Mutating an antibody Fv against an HTH hxlR-type protein

The target is a bacterial HTH hxlR-type domain-containing protein.

Target sequence: MENCGFATALRAIEGKWKVDILCELGKAARRFGRLRQAIPLISEKMLAQQLRELEADGLVSRTTYPEIPPKVVYALTERGAALNVAAAALCKWGEEFGGDNKVRPEARVVAAG

Starting Fv, numbered sequentially along each chain: VH: DVQLQESGPSLVKPSQTLSLTCSVTGDSITNNFYSWIRKFPGNRLEYMGYVFSSGNIYYNPSLKSRISITRDTSKNQYYLDLNSVTTEDTATYYCANDYDFYWGQGTLVTVSA VL: DIVLTQSPATLSVTPGNSVSLSCRASQSVRRNLHWYQQKSHESPRLLIKYASTRESGIPSRFRGRGRGTRFRLSINSVETEDFGMYFCQQTKGDLETFGGGTKLEIK

Modelled complex:
Amino acid sequence: MENCGFATALRAIEGKWKVDILCELGKAARRFGRLRQAIPLISEKMLAQQLRELEADGLVSRTTYPEIPPKVVYALTERGAALNVAAAALCKWGEEFGGDNKVRPEARVVAAG
Amino acid sequence: DVQLQESGPSLVKPSQTLSLTCSVTGDSITNNFYSWIRKFPGNRLEYMGYVFSSGNIYYNPSLKSRISITRDTSKNQYYLDLNSVTTEDTATYYCANDYDFYWGQGTLVTVSA
Amino acid sequence: DIVLTQSPATLSVTPGNSVSLSCRASQSVRRNLHWYQQKSHESPRLLIKYASTRESGIPSRFRGRGRGTRFRLSINSVETEDFGMYFCQQTKGDLETFGGGTKLEIK
Repeated sequence: MENCGFATALRAIEGKWKVDILCELGKAARRFGRLRQAIPLISEKMLAQQLRELEADGLVSRTTYPEIPPKVVYALTERGAALNVAAAALCKWGEEFGGDNKVRPEARVVAAG
Repeated sequence: DVQLQESGPSLVKPSQTLSLTCSVTGDSITNNFYSWIRKFPGNRLEYMGYVFSSGNIYYNPSLKSRISITRDTSKNQYYLDLNSVTTEDTATYYCANDYDFYWGQGTLVTVSA
Repeated sequence: DIVLTQSPATLSVTPGNSVSLSCRASQSVRRNLHWYQQKSHESPRLLIKYASTRESGIPSRFRGRGRGTRFRLSINSVETEDFGMYFCQQTKGDLETFGGGTKLEIK
């Protein structure tokens, strides 16, 4: 897996919270506070750290709008959106084949797209 | 376009409180994490604490008994109070924007009888 | 606390030669390590962010590499304006920390 495209994709989302952040940004562009509310267990420091890493990897953009006061919004880049499409397939696989506790039908949370 | 400017007294007597102001222009202090950092004689740097976008504060544990960081969003300023100073608190004090790596010019504070 | 250990403490070099500065973290910071230059009476100047990304306006002779606990800053063909203090910063921990610095001086 060291130099294959699958391993490259996995490294891009490594870390505890990156999948959650990408999932939320797949729904809409968000300000920092909105992201934090959507991921209630993440600390502010961790959210900032994960966003900085995602921006450095070209998956998330941070745009400052010249309002008064200035508004900062995070959004998926084209690369980030493409990664979310690929991640949705993995999520569907996990819902269908993952885990040893799939013996009972239940309502399932739809994977974020 | 973001500028940070430290202001406050350059001389403080031992046992008194060191109080500094950081004035921020070009960004709202609620869009980013803003911090206080100091540089001792001999070039050692120490992170003192930061105020999060939410207004929550993180303090360096080694300073927690003596430090207070506050902010005034209407003035776009945040503040440092360091109590019970000694000559070992002599340092150049910087305010900084954590996400974008902007630093103020720094202000030297000397603690001397 | 995540301790950053920079080595060597001082590097003496003749302009035109190349150097490499080391920063070691006491635990993994992944790529959350940044390099600064600071000259006398100036604020720190960001050179490299996230281990290897050069900040806008920084000459290509500056290169960062590393991941995890071991990081290096390379300066190819040192110029006279490069002399000064260099330090690393980690931003992974709740408490951000700095290395003790490396002084780059003329031989």

All structures and binding effects here are model predictions, and experiments might show something different.

Heavy Y50, in CDR-H2, only grazes the target's K45. What does heavy Y50Q do?

Prediction: Predicted affinity is about unchanged. The glutamine hydrogen-bonds to K45, but light T91 loses its backbone hydrogen bond to that lysine, and light K92 stops resting against target Q49. Gains and losses may cancel. The starting Fv remains the working design.

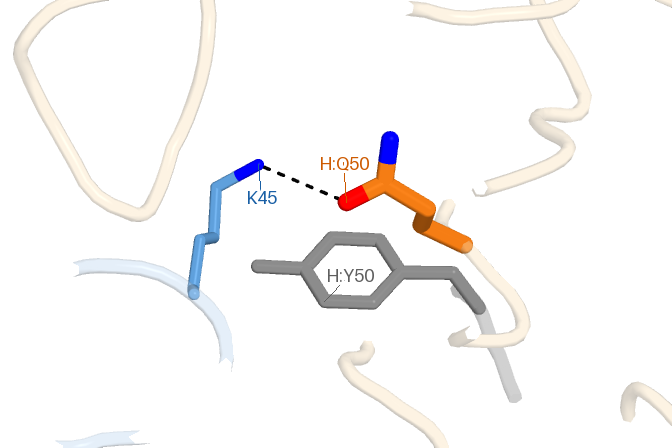
Heavy Y50Q beside target K45, with the old side chain in gray, the new one in orange and target residues in blue. In every panel, a dashed line is a polar contact in that particular model; the discussion ignores those that don't recur across predictions.

Heavy N32, in CDR-H1, brushes R62 on a target strand. How does heavy N32D fare?

Prediction: The mutant comes out ahead in the prediction and becomes the working design. The aspartate forms a salt bridge with target R52, and heavy Y99 settles against target E55, while heavy D100 loses its bridge to R62. A short side chain seems to suit this spot, though the new bridge need not be the cause of the gain.

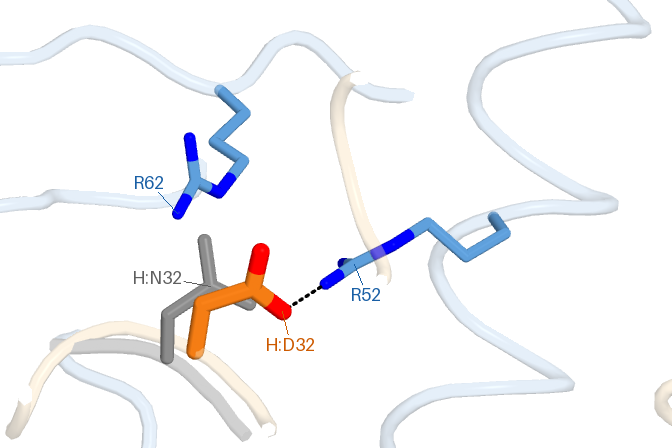
Heavy N32D with target R52 and R62.

Heavy Y99, in CDR-H3, lies against the target's R52, E55 and R62 and hydrogen-bonds to E55. What follows from heavy Y99K?

Prediction: Predicted affinity falls sharply, and the model finds no reliable docking. Lysine could in principle pair with E55, but it removes the broad ring and brings a positive charge near the arginines, which probably costs more.

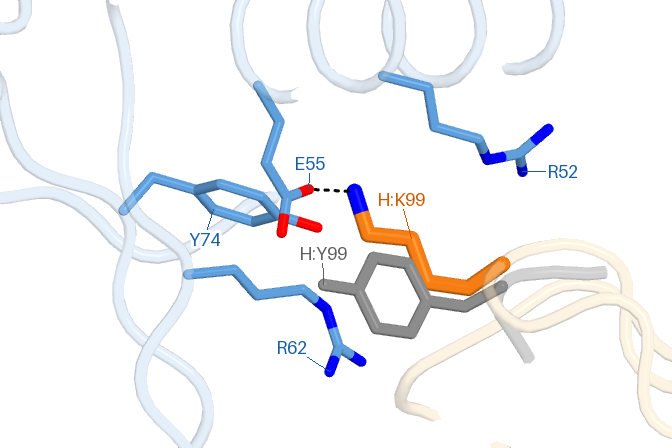
Heavy Y99K with target R52, E55, R62 and Y74.

Heavy D32 holds a salt bridge to target R52. What happens with heavy D32A?

Prediction: The mutant is predicted to bind about as well, and D32 stays. Alanine only skims target R62, while the backbone of heavy D98 gains a hydrogen bond to R52. The bridge therefore looks dispensable, perhaps because D98 also engages that arginine. The contacts leave unclear why alanine matches aspartate when asparagine trails it.

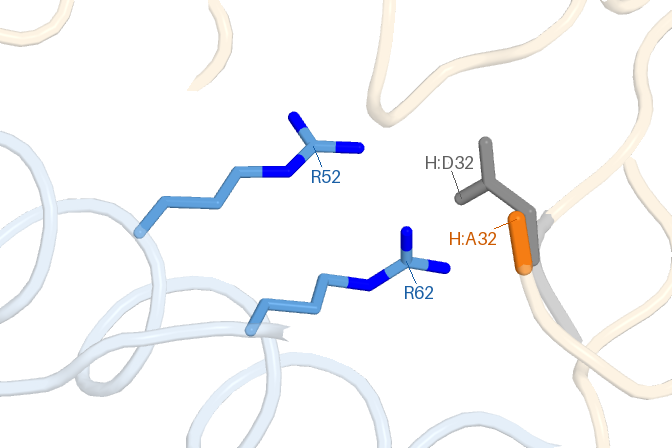
Heavy D32A with target R52 and R62.

Heavy S54, in CDR-H2, hydrogen-bonds to E44 on a target helix. Where does heavy S54D lead?

Prediction: The modelled interface deteriorates severely, leaving no trustworthy arrangement of the complex. The likely problem is that a small hydroxyl donor gives way to a larger side chain that cannot donate the bond and repels the glutamate.

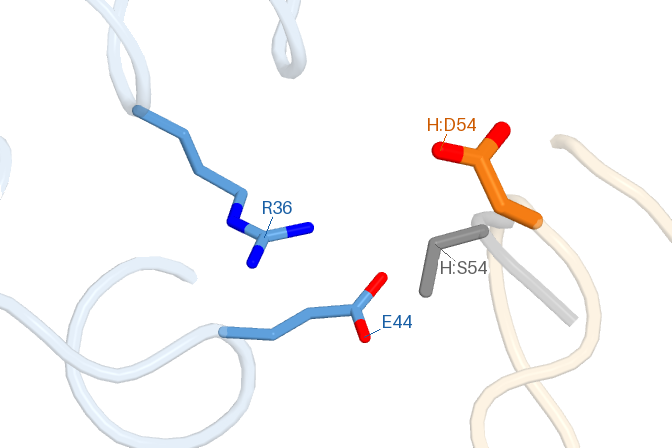
Heavy S54D with target R36 and E44.

Heavy N31, in CDR-H1, hydrogen-bonds to the backbone of target P70, contacts V72 and bonds through its own backbone to R62. What about heavy N31S?

Prediction: This mutant comes out far behind in the prediction and cannot be placed with confidence. Serine is still polar, but may be too short to reach the P70 loop and cover V72.

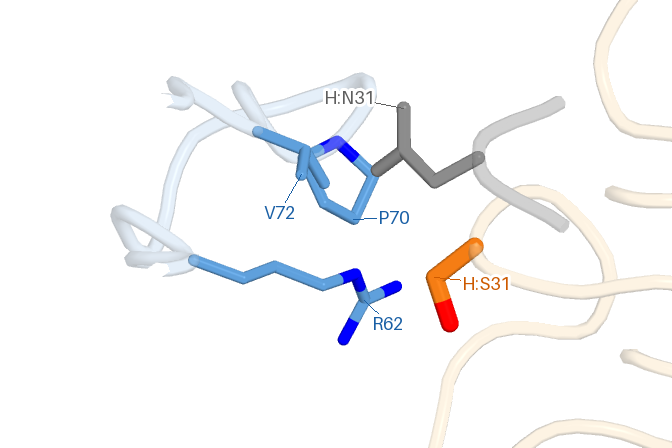
Heavy N31S with target R62, P70 and V72.

Light N32, in CDR-L1, hydrogen-bonds to the target's Q49 and E53 and sits against Q49. How does the complex respond to light N32R?

Prediction: The mutant is predicted to bind much worse, with no dependable binding mode. Although arginine complements the charge of E53, it is probably too long for a place where a compact amide already meets the helix.

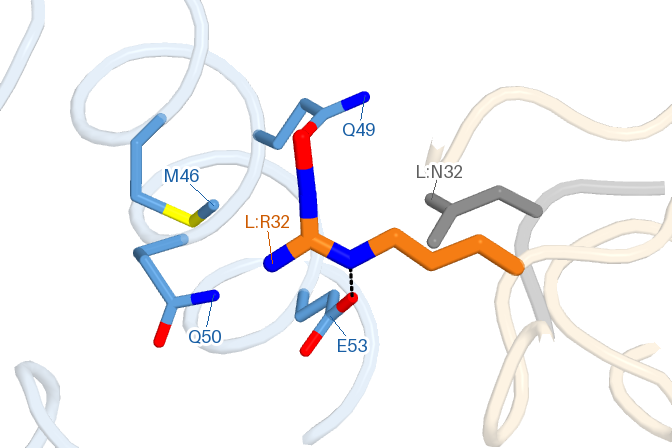
Light N32R with target M46, Q49, Q50 and E53.

Heavy D32E lengthens the acid that pairs with target R52 by one methylene. What is the effect?

Prediction: Predicted affinity falls, so aspartate is kept. The glutamate bridges to target R62 instead and hydrogen-bonds to Y74. Meanwhile heavy N31 loses its backbone bond to R62, and heavy F33 loses contact with target E44. The extra length appears to unsettle its neighbours in the loop.

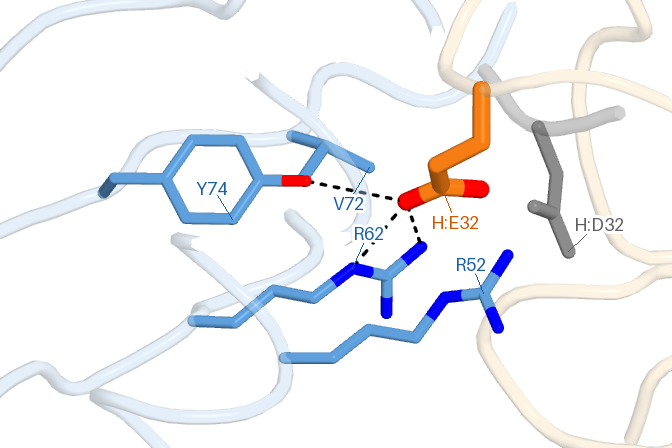
Heavy D32E with target R52, R62, V72 and Y74.

Heavy F33, in CDR-H1, rests on the target's helical E44, K45 and A48. What does heavy F33W bring?

Prediction: A steep drop in predicted affinity follows, and the docking becomes uncertain. Tryptophan keeps the aromatic character, so the likely trouble is shape: its larger ring may not fit where phenylalanine does.

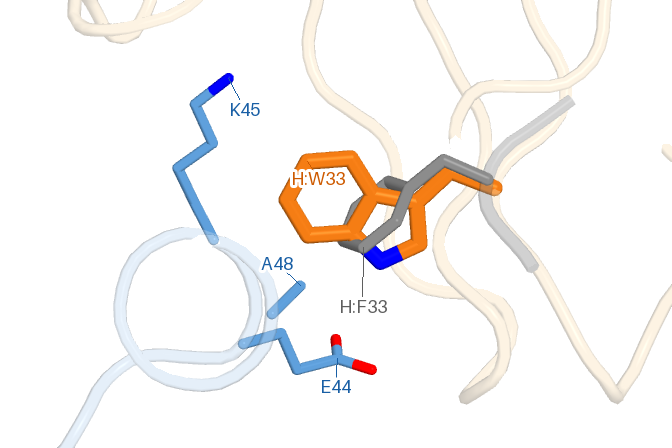
Heavy F33W with target E44, K45 and A48.

And heavy F33D, which puts a small acid in place of the ring against target E44, K45 and A48?

Prediction: It too comes out far behind in the prediction, without a credible docked structure. Aspartate gives up the nonpolar surface and puts a negative charge near E44. Together, these mutants suggest that the site needs both the size and the hydrophobicity of phenylalanine.

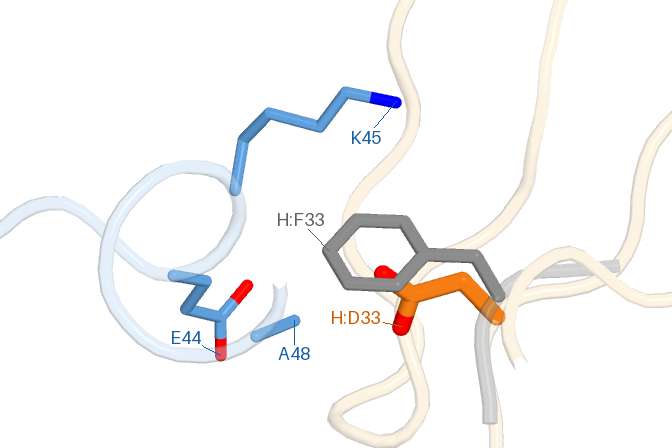
Heavy F33D, laid onto the working design's pose, with target E44, K45 and A48.

Heavy F52, in CDR-H2, leans on the target's F32 and E44. What comes of heavy F52M?

Prediction: The modelled interface improves greatly, and this mutant, which also carries heavy N32D, is the new working design. Methionine keeps only the E44 contact, and light R67 loses a salt bridge to target E14, but the backbone of heavy S53 now hydrogen-bonds to E44. A slimmer, flexible side chain may let the loop seat better around that glutamate.

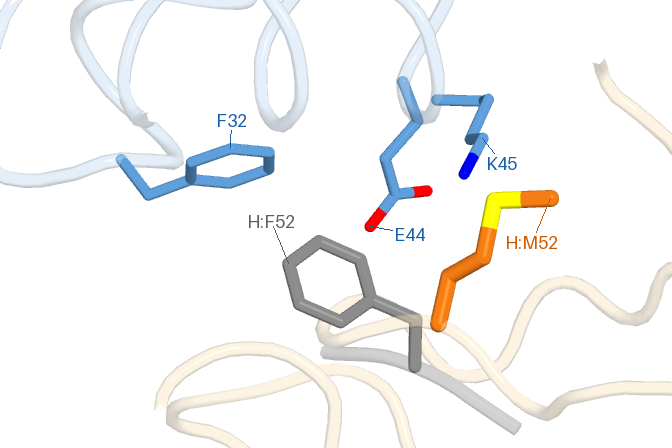
Heavy F52M with target F32, E44 and K45.

Heavy D32 still pairs with target R52. How does an aromatic ring do there, in heavy D32Y?

Prediction: The mutant is predicted to bind worse and is set aside. Tyrosine hydrogen-bonds to target R62 and lies against R62 and V72. However, heavy N56 loses its bond to target E44, and heavy N31 loses its backbone bond to R62, as it does with glutamate at heavy 32. Larger residues here seem to win contacts at the expense of others.

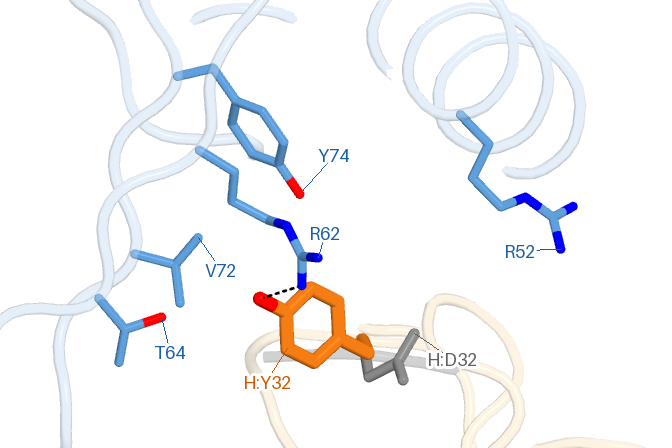
Heavy D32Y with target R52, R62, T64, V72 and Y74.

Heavy N31 touches the target's R62, P70 and V72. What if its amide sits one carbon farther out, in heavy N31Q?

Prediction: Predicted affinity falls, and asparagine stays. Glutamine retains the backbone bond to R62 but loses the P70 bond and the V72 contact. With both a shorter and a longer replacement doing worse, the position seems to depend on asparagine's exact reach.

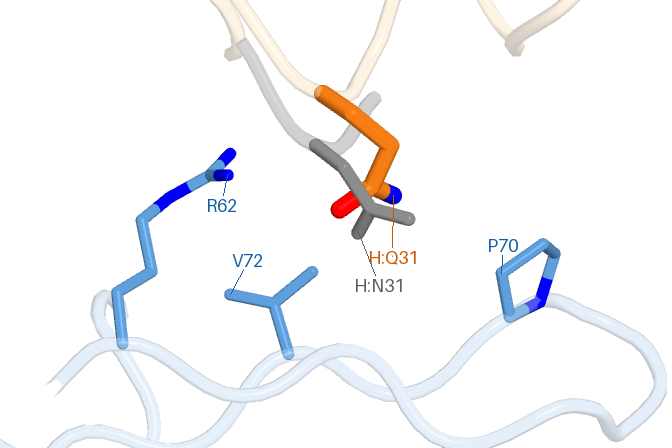
Heavy N31Q with target R62, P70 and V72.

Heavy S54 now bonds to target E44 through both backbone and side chain. What does heavy S54Y do?

Prediction: The modelled interface deteriorates drastically, and no convincing placement emerges. Tyrosine has a hydroxyl too, but holds it far from the backbone on a bulky ring. As with aspartate, the probable loss is a small donor close to E44.

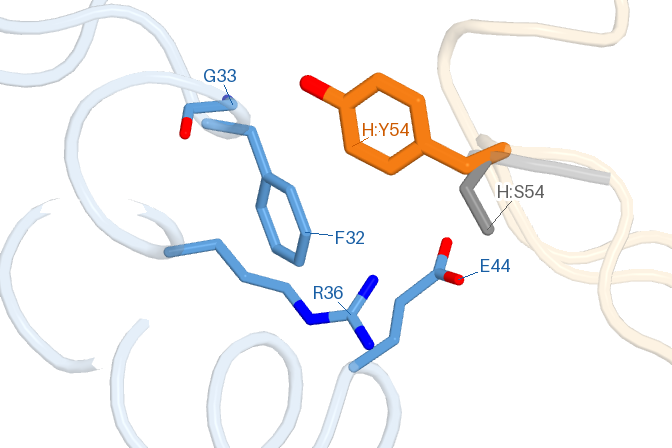
Heavy S54Y with target F32, G33, R36 and E44.

Heavy S53, in CDR-H2, contacts target F32 and bonds through its backbone to E44. How does heavy S53E turn out?

Prediction: The mutant comes out ahead in the prediction and becomes the working design. Glutamate keeps the same F32 contact and backbone bond, so the contacts do not explain the gain. Because the bond comes from the backbone, this position may be freer to change than heavy 54.

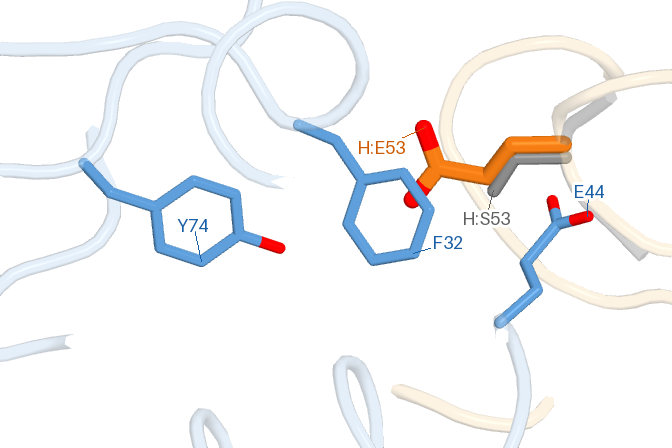
Heavy S53E with target F32, E44 and Y74.

The best design overall carries heavy N32D+F52M+S53E. It is predicted to bind far better than the starting Fv, and its interface is modelled with confidence.

Final sequence: VH: DVQLQESGPSLVKPSQTLSLTCSVTGDSITNDFYSWIRKFPGNRLEYMGYVMESGNIYYNPSLKSRISITRDTSKNQYYLDLNSVTTEDTATYYCANDYDFYWGQGTLVTVSA VL: DIVLTQSPATLSVTPGNSVSLSCRASQSVRRNLHWYQQKSHESPRLLIKYASTRESGIPSRFRGRGRGTRFRLSINSVETEDFGMYFCQQTKGDLETFGGGTKLEIK

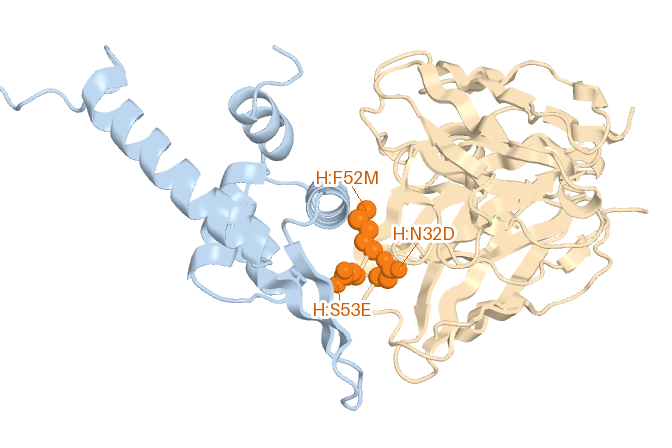
The final complex, with the target in pale blue, the Fv in pale orange and the side chains that differ from the start as orange spheres.

What, then, does this target want from a binder? Around its E44, K45 and A48, the predictions favor phenylalanine at heavy 33, flexible methionine at heavy 52 and a small hydrogen-bond donor, serine, at heavy 54. They also favor glutamate over serine at heavy 53, for reasons that remain unclear.

Toward the target's R52, E55 and R62, they favor tyrosine at heavy 99 and a short residue at heavy 32, where aspartate and alanine do about equally well. Asparagine suits heavy 31, facing target P70 and V72, and light 32, facing target Q49 and E53. Light R30 and light E96 supply salt bridges to target E53 and K45, though no mutant tests their worth.

The predictions argue against long or bulky residues at heavy 32, a change of length at heavy 31, an acid or a larger ring at heavy 33 or 54, lysine at heavy 99 and arginine at light 32. Throughout, they favor side chains that fit and preserve their neighbours' bonds over those that merely add a contact or offer an opposite charge.